Researcher: The binder covers a patch of loops and adjoining helices on a dual specificity protein phosphatase from Acanthomorphata, where hydrophobic side chains lie among charged ones.

The target sequence is: MSTLKDKRKEYLTVKDLQRVLDSCKLQLNEVDEVYPKIYIGNVAVAQNKAALQNLGITHVLNAAHSKRGSKGNQSFYGNSFVYCGIPADDSTHFDLDVYFKPAADFIHRALKSPDGKVLVHCIMGMSRSSTLVLAYLMIYRHLPLKKALQTLIRKRAIYPNRNFLALLLDLDLQLTRKKKKTCQIL

The starting minibinder, 65 residues long, is: LSDEFMDRVAEEAHKYLPDYSLDDLRQTFYQAAIFAMRVGITTEKQIMAEIKRFLEKYKKLVEAN

A model of the two together, with the target as the first chain:
Amino acid sequence: MSTLKDKRKEYLTVKDLQRVLDSCKLQLNEVDEVYPKIYIGNVAVAQNKAALQNLGITHVLNAAHSKRGSKGNQSFYGNSFVYCGIPADDSTHFDLDVYFKPAADFIHRALKSPDGKVLVHCIMGMSRSSTLVLAYLMIYRHLPLKKALQTLIRKRAIYPNRNFLALLLDLDLQLTRKKKKTCQIL
Amino acid sequence: LSDEFMDRVAEEAHKYLPDYSLDDLRQTFYQAAIFAMRVGITTEKQIMAEIKRFLEKYKKLVEAN
Repeated sequence: MSTLKDKRKEYLTVKDLQRVLDSCKLQLNEVDEVYPKIYIGNVAVAQNKAALQNLGITHVLNAAHSKRGSKGNQSFYGNSFVYCGIPADDSTHFDLDVYFKPAADFIHRALKSPDGKVLVHCIMGMSRSSTLVLAYLMIYRHLPLKKALQTLIRKRAIYPNRNFLALLLDLDLQLTRKKKKTCQIL
Repeated sequence: LSDEFMDRVAEEAHKYLPDYSLDDLRQTFYQAAIFAMRVGITTEKQIMAEIKRFLEKYKKLVEAN
């Protein structure tokens, strides 16, 4: 039987996170501002430069960068946007976590820029892009994973795959351990 | 959601998104289909219709560029 001392080891599972995600009743829009100055969108809105300019987007993080160099690369965006492409697959085997810190750094730099706004996108704007934004909120805004999820589902119908949810749980654990090590008298 | 259905989805999507692998498109739209089912779009016909609506919007936008 689990004791009160063991509650922290077992309080969140992938299934718990899926239940949080399932509570979202929003329709899936092409683009949403999910956190101040942070937008998540699909590939269609990402390739609509006029729409991005009207939103004031200055930075584009493409979480579905094609290795074949289609539209949706630095050449397409030119000097109008600061671009970063991550060639991630939306699969149960892709190690998206190797990109958590670099992606979070890119988002952070965008938000520190004057009037900076960042679009983080993939094909549907549901799994890869939302996972990277969640990682940013955890790393730079210090939100626990469940809180970050609750923050995003109020704004967009996101649905990270179960592999990505597991990777986020690992990050949540790592950040909790670091917080304990750096917390005052400890 | 059958494997045969998801293969058909990936092939249809590839016509619009040829720069992405069939496997990437399959996994992407599998996740979208799972979400659709949870919000009440429960048949493969309805799911394919929603996917085609997205693909047609994308096609229209690319052609405008």

Modeller: Every structure and binding effect we discuss is computed, not measured in a laboratory. Each candidate is compared with the parent sequence, the best design up to that point.

Researcher: Take Tyr20Arg/Tyr58Phe/Leu61Ala. In a binder loop, Tyr20 contacts target Ala64 and Ile123. On helix 3, Tyr58 rests on target Val43, Ala44 and Gln47, and Leu61 on Ala44 and Asn48. What happens?

Modeller: Predicted binding is far weaker. The binder shifts, and Arg20 forms a salt bridge with target Asp89 but approaches the positive Arg128. Phe58 keeps only target Val43, and Ala61 hardly reaches the surface. Repulsion and lost packing may both contribute.

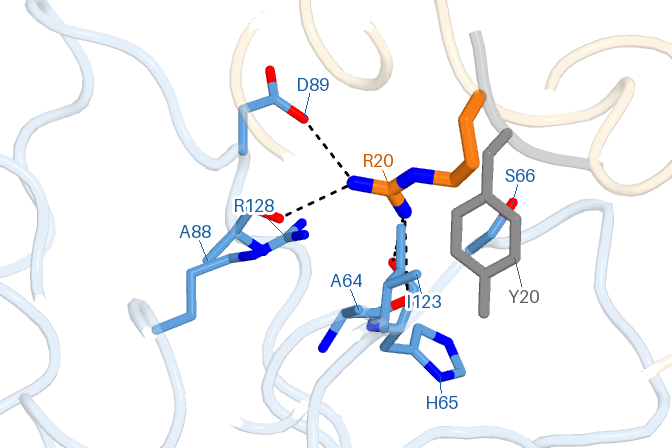
Tyr20Arg near target Ala64, Asp89, Ile123 and Arg128, with the old side chain gray, the new one orange and target residues blue. Only one of the repeated predictions is pictured each time, with dashes for its possible hydrogen bonds; only those that persist from model to model count as bonds in the text.

Researcher: What about Gln27Tyr/Asn65Gln? Gln27, on helix 2, lies against target Ser91, and the binder's terminal Asn65 hydrogen-bonds to the backbone of target Gln47.

Modeller: That is predicted to impair binding. Tyr27 touches target Ser91 and Thr92, while Gln65 trades the hydrogen bond for contact with target Phe76. The added packing may not repay that loss.

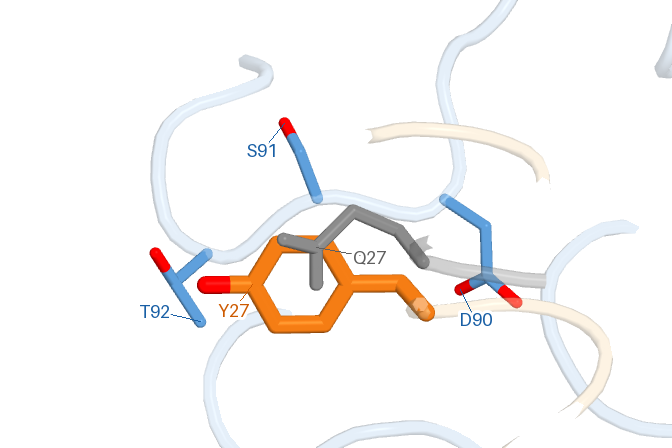
Gln27Tyr beside target Asp90, Ser91 and Thr92.

Researcher: Binder Arg38, on helix 2, makes a salt bridge with target Asp22 and a hydrogen bond to Tyr159. How does Arg38Glu fare?

Modeller: It is predicted to destabilize the complex severely, and no reliable binding arrangement emerges. A carboxylate facing target Asp22 probably turns attraction into repulsion.

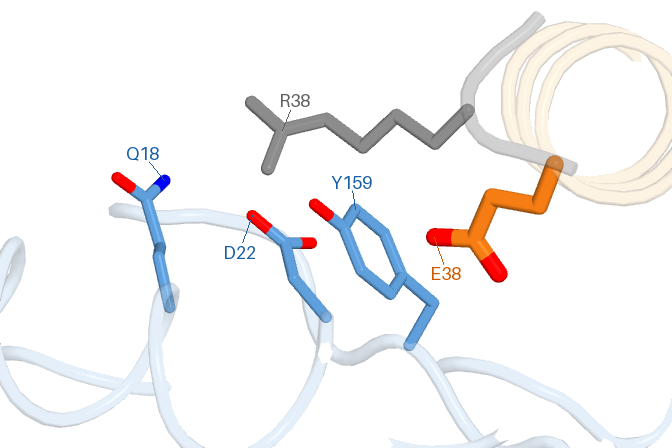
Arg38Glu laid onto the parent's pose, with target Gln18, Asp22 and Tyr159.

Researcher: And Gln27Asn/Ile34Phe/Tyr58Leu? Gln27 touches target Ser91, Ile34 on helix 2 grazes target Tyr159, and Tyr58 hydrogen-bonds to target Gln47 besides packing there.

Modeller: This candidate is predicted to bind more weakly. Asn27 keeps its contact and Phe34 leans on target Tyr159, but binder Arg38 loses its hydrogen bond to that tyrosine. Leu58 reaches only target Ala44. The losses plausibly outweigh the new aromatic contact.

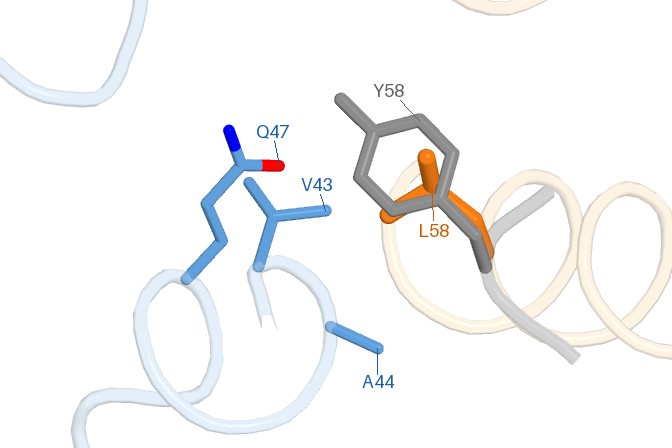
Tyr58Leu with target Val43, Ala44 and Gln47.

Researcher: Next is Asp19Arg/Tyr58Gln. The binder's loop residue Asp19 hydrogen-bonds to target Ser70 and, through its backbone, Ser66. Tyr58 covers target Val43, Ala44 and Gln47.

Modeller: The pair is expected to hurt badly. Arg19 keeps the backbone bond and reaches target Gly69. Gln58 packs and hydrogen-bonds only at target Ala44, and binder Leu61 leaves target Asn48. Thinner packing along helix 3 is a possible cause, though the mutations are not separated.

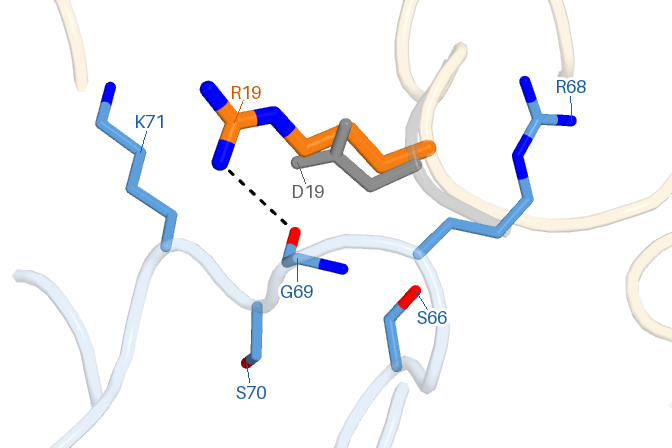
Asp19Arg near target Ser66, Arg68, Gly69 and Ser70.

Researcher: Consider Asp19Glu/Leu25Lys/Arg38Leu. Asp19 bonds to target Ser66 and Ser70, Leu25 on helix 2 brushes target Ile123, and Arg38 pairs with target Asp22.

Modeller: Predicted binding is much weaker, and the binder cannot be placed with confidence. Leucine cannot keep the salt bridge, and lysine may bring charge near a hydrophobic surface. Either could matter.

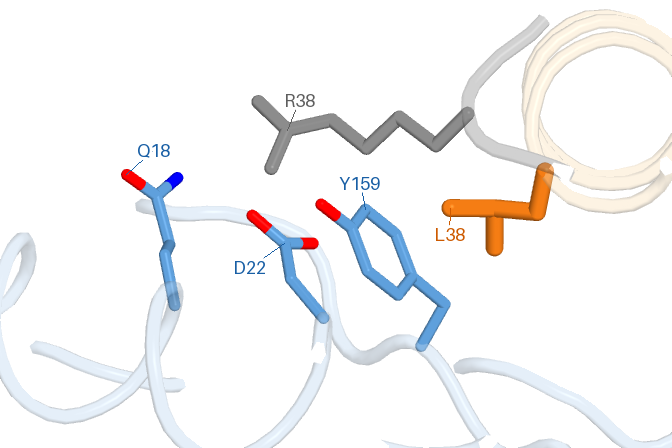
Arg38Leu superimposed on the parent's pose, near target Gln18, Asp22 and Tyr159.

Researcher: Binder Asp24, on helix 2, pairs with target Arg128 but sits near the like-charged Asp89. What does Asp24Trp do?

Modeller: It is predicted to impair binding greatly, leaving no trustworthy pose. Presumably the salt bridge is worth more than relief from the nearby acid, or the indole is too bulky.

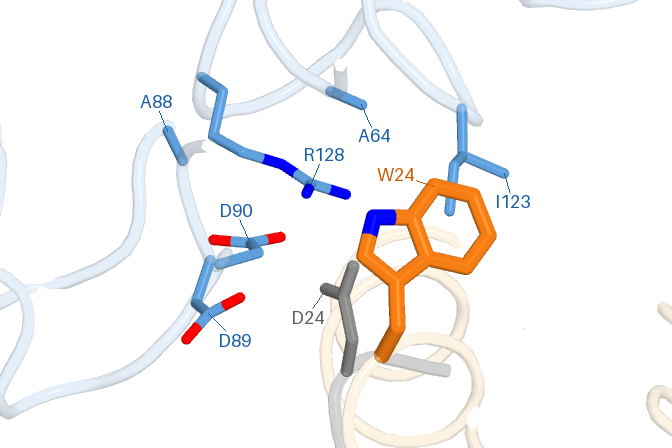
Asp24Trp laid onto the parent's pose, among target Asp89, Asp90, Ile123 and Arg128.

Researcher: What of Asp19Gln alone, at the binder position that bonds to target Ser66 and Ser70?

Modeller: It is predicted to bind more tightly and becomes the parent sequence. Gln19 gives up target Ser70, keeps the backbone bond, and lies along target Ser66, Arg68 and Gly69. A longer, neutral side chain may fit this loop better.

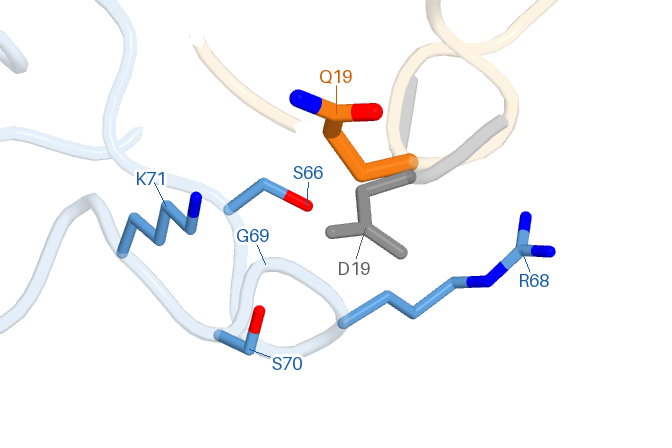
Asp19Gln beside target Ser66, Arg68, Gly69 and Ser70.

Researcher: Its loop neighbor Pro18 only skims target Arg68. How about Pro18Asp?

Modeller: That is expected to hurt a great deal, and the binder's placement becomes uncertain. So faint a contact does not explain it. Proline's rigid backbone may hold the binder loop in shape.

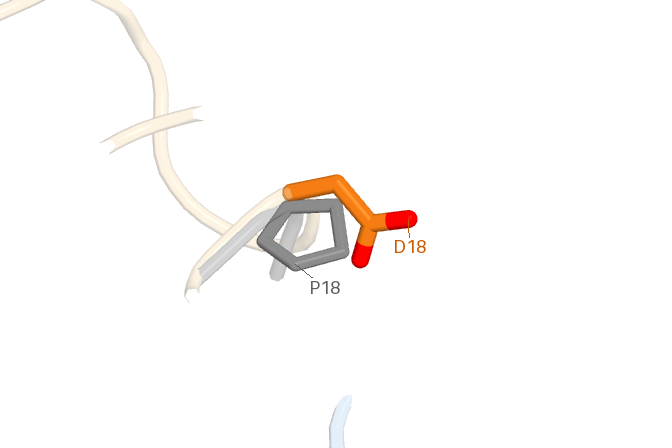
Pro18Asp overlaid on the parent's pose, with no target residue close enough to draw.

Researcher: In the parent sequence, Leu61 now touches target Ala44, Gln47 and Asn48. What follows from Leu61Val?

Modeller: It is predicted to stabilize the complex and is carried forward. Val61 touches the same residues. Binder Tyr20 picks up a hydrogen bond to the backbone of target Ala64, and Asn65 meets target Phe76, while Gln19 leaves target Arg68 and Gly69. Perhaps the shorter side chain lets the binder settle better.

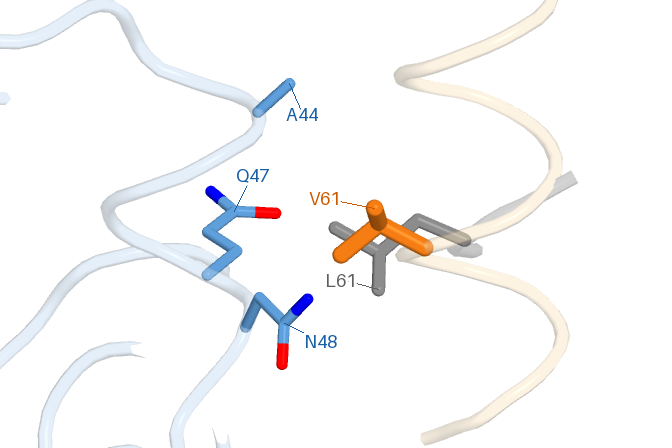
Leu61Val with target Ala44, Gln47 and Asn48.

Researcher: Now Ala36Tyr/Arg38Lys, both on helix 2. Ala36 has no consistent target contact, and Arg38 engages target Asp22 and Tyr159.

Modeller: Predicted binding is stronger, so both enter the parent sequence. Tyr36 just brushes target Met124. Lys38 retains the salt bridge and packing without the hydrogen bond to target Tyr159, and binder Tyr58 loses target Gln47. Keeping the positive charge probably makes lysine acceptable, but these contacts leave the gain unexplained.

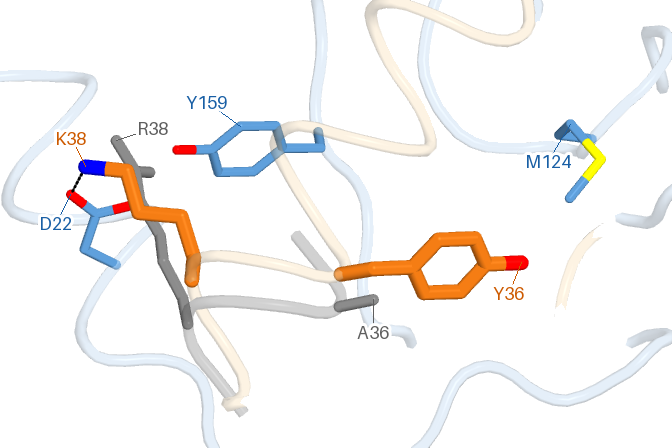
Ala36Tyr/Arg38Lys with target Asp22, Met124 and Tyr159.

Researcher: Binder Gln31, on helix 2, hydrogen-bonds to the backbone of target Tyr159 and Pro160 and touches Asn161. What does Gln31Glu change?

Modeller: It is predicted to bind more weakly. Glu31 rests against target Tyr159 and Asn161 without those bonds, close to the negative Asp90. Replacing a hydrogen-bond donor with an acid beside another acid is the likely cost.

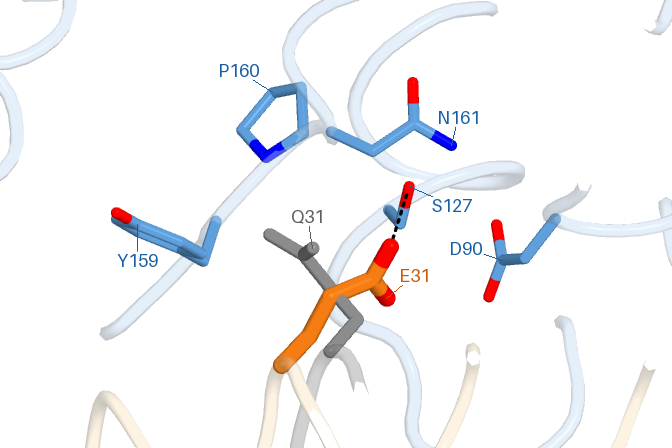
Gln31Glu near target Asp90, Tyr159, Pro160 and Asn161.

Researcher: And Gln31Glu/Phe35Val/Lys38Arg? Gln31 has those backbone bonds, Phe35 on the same helix covers target Leu28, Met126, Ala157 and Tyr159, and Lys38 pairs with target Asp22.

Modeller: Together they are predicted to improve binding, giving a new parent sequence. Glu31, still near target Asp90, lies against Met126 and Tyr159. Val35 keeps target Met126 and Ala157, and Arg38 adds a hydrogen bond to the backbone of target Leu21. Since Gln31Glu alone is expected to hurt, the gain presumably comes from the other mutations or from how all three fit together.

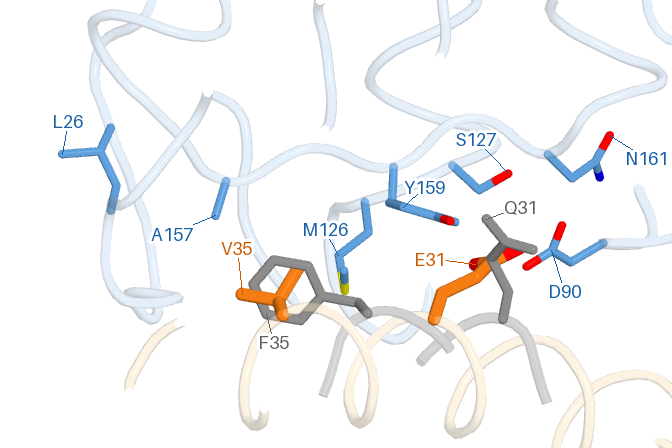
Gln31Glu/Phe35Val among target Asp90, Met126, Ala157 and Tyr159.

Researcher: How does Asp24Gly/Phe54Ser/Tyr58Arg compare? Asp24 pairs with target Arg128. On helix 3, Phe54 sits on target Asn42 and Met124, and Tyr58 on Val43 and Ala44.

Modeller: It is predicted to destabilize the complex greatly. Arg58 keeps the tyrosine's partners, but Gly24 and Ser54 scarcely reach the target. Target Arg128 loses both the salt bridge and its hydrogen bond with binder Thr28. That and the missing phenyl ring probably share the blame.

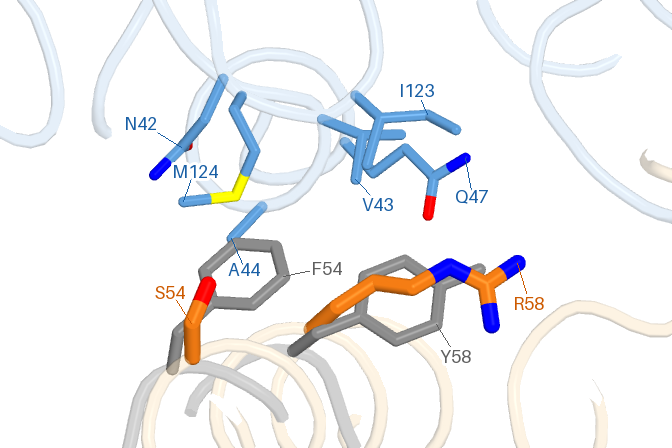
Phe54Ser/Tyr58Arg near target Asn42, Val43, Ala44 and Met124.

Researcher: What about Asp24Trp/Glu31Val? Both binder acids lie near target Asp90, with Asp24 paired to target Arg128 and Glu31 against target Met126 and Tyr159.

Modeller: Predicted binding is far weaker. Trp24 contacts target Ala88 and hydrogen-bonds to Asp89, while Val31 keeps the glutamate's packing partners. As with Asp24Trp alone, the missing salt bridge is a likely cause.

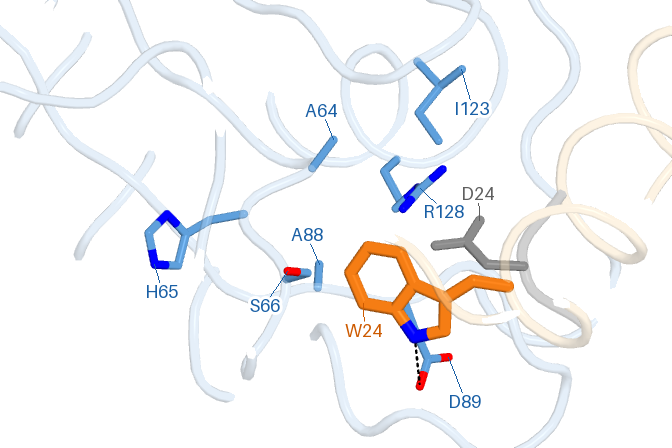
Asp24Trp beside target Ala88, Asp89 and Arg128.

Researcher: Which candidate ranks highest overall?

Modeller: The one carrying Asp19Gln/Gln31Glu/Phe35Val/Ala36Tyr/Leu61Val, with position 38 back to arginine. It is predicted to bind far more tightly than the start, and its interface is modelled with confidence.

Its sequence is: LSDEFMDRVAEEAHKYLPQYSLDDLRQTFYEAAIVYMRVGITTEKQIMAEIKRFLEKYKKVVEAN

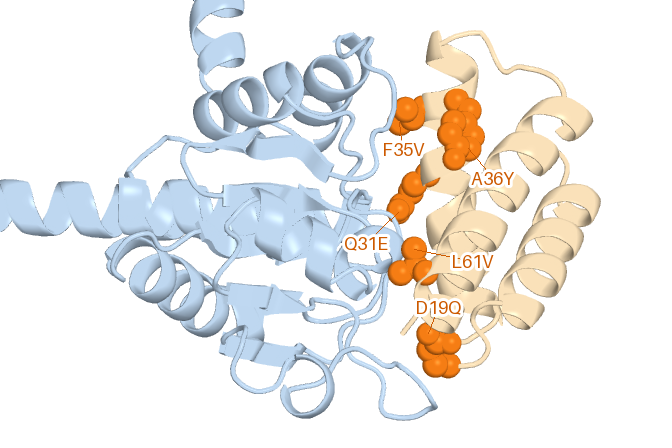
The whole final complex, with the target pale blue, the binder pale orange and side chains that differ from the start as orange spheres.

Researcher: So what does this target want from a binder?

Modeller: The predictions favor charged anchors on helix 2: aspartate at binder position 24 for target Arg128, and arginine or lysine at 38 for target Asp22. Between them, binder Thr28, Phe29, Ile34 and Val35 cover the hydrophobic surface of target Ile123, Met124, Met126 and Tyr159. Glutamate at 31 is favored only alongside Val35 and Arg38.

On helix 3, they favor a compact valine at 61 and keeping Phe54 and Tyr58 against the target stretch from Asn42 to Ala44. In the binder loop, they favor Pro18, a neutral glutamine at 19, and Tyr20. The case for these three aromatic residues is less certain, because each changes only together with other positions.

They argue against removing either charged anchor, putting tryptophan at 24, exchanging the loop proline for an acid, or stripping the packing from helix 3.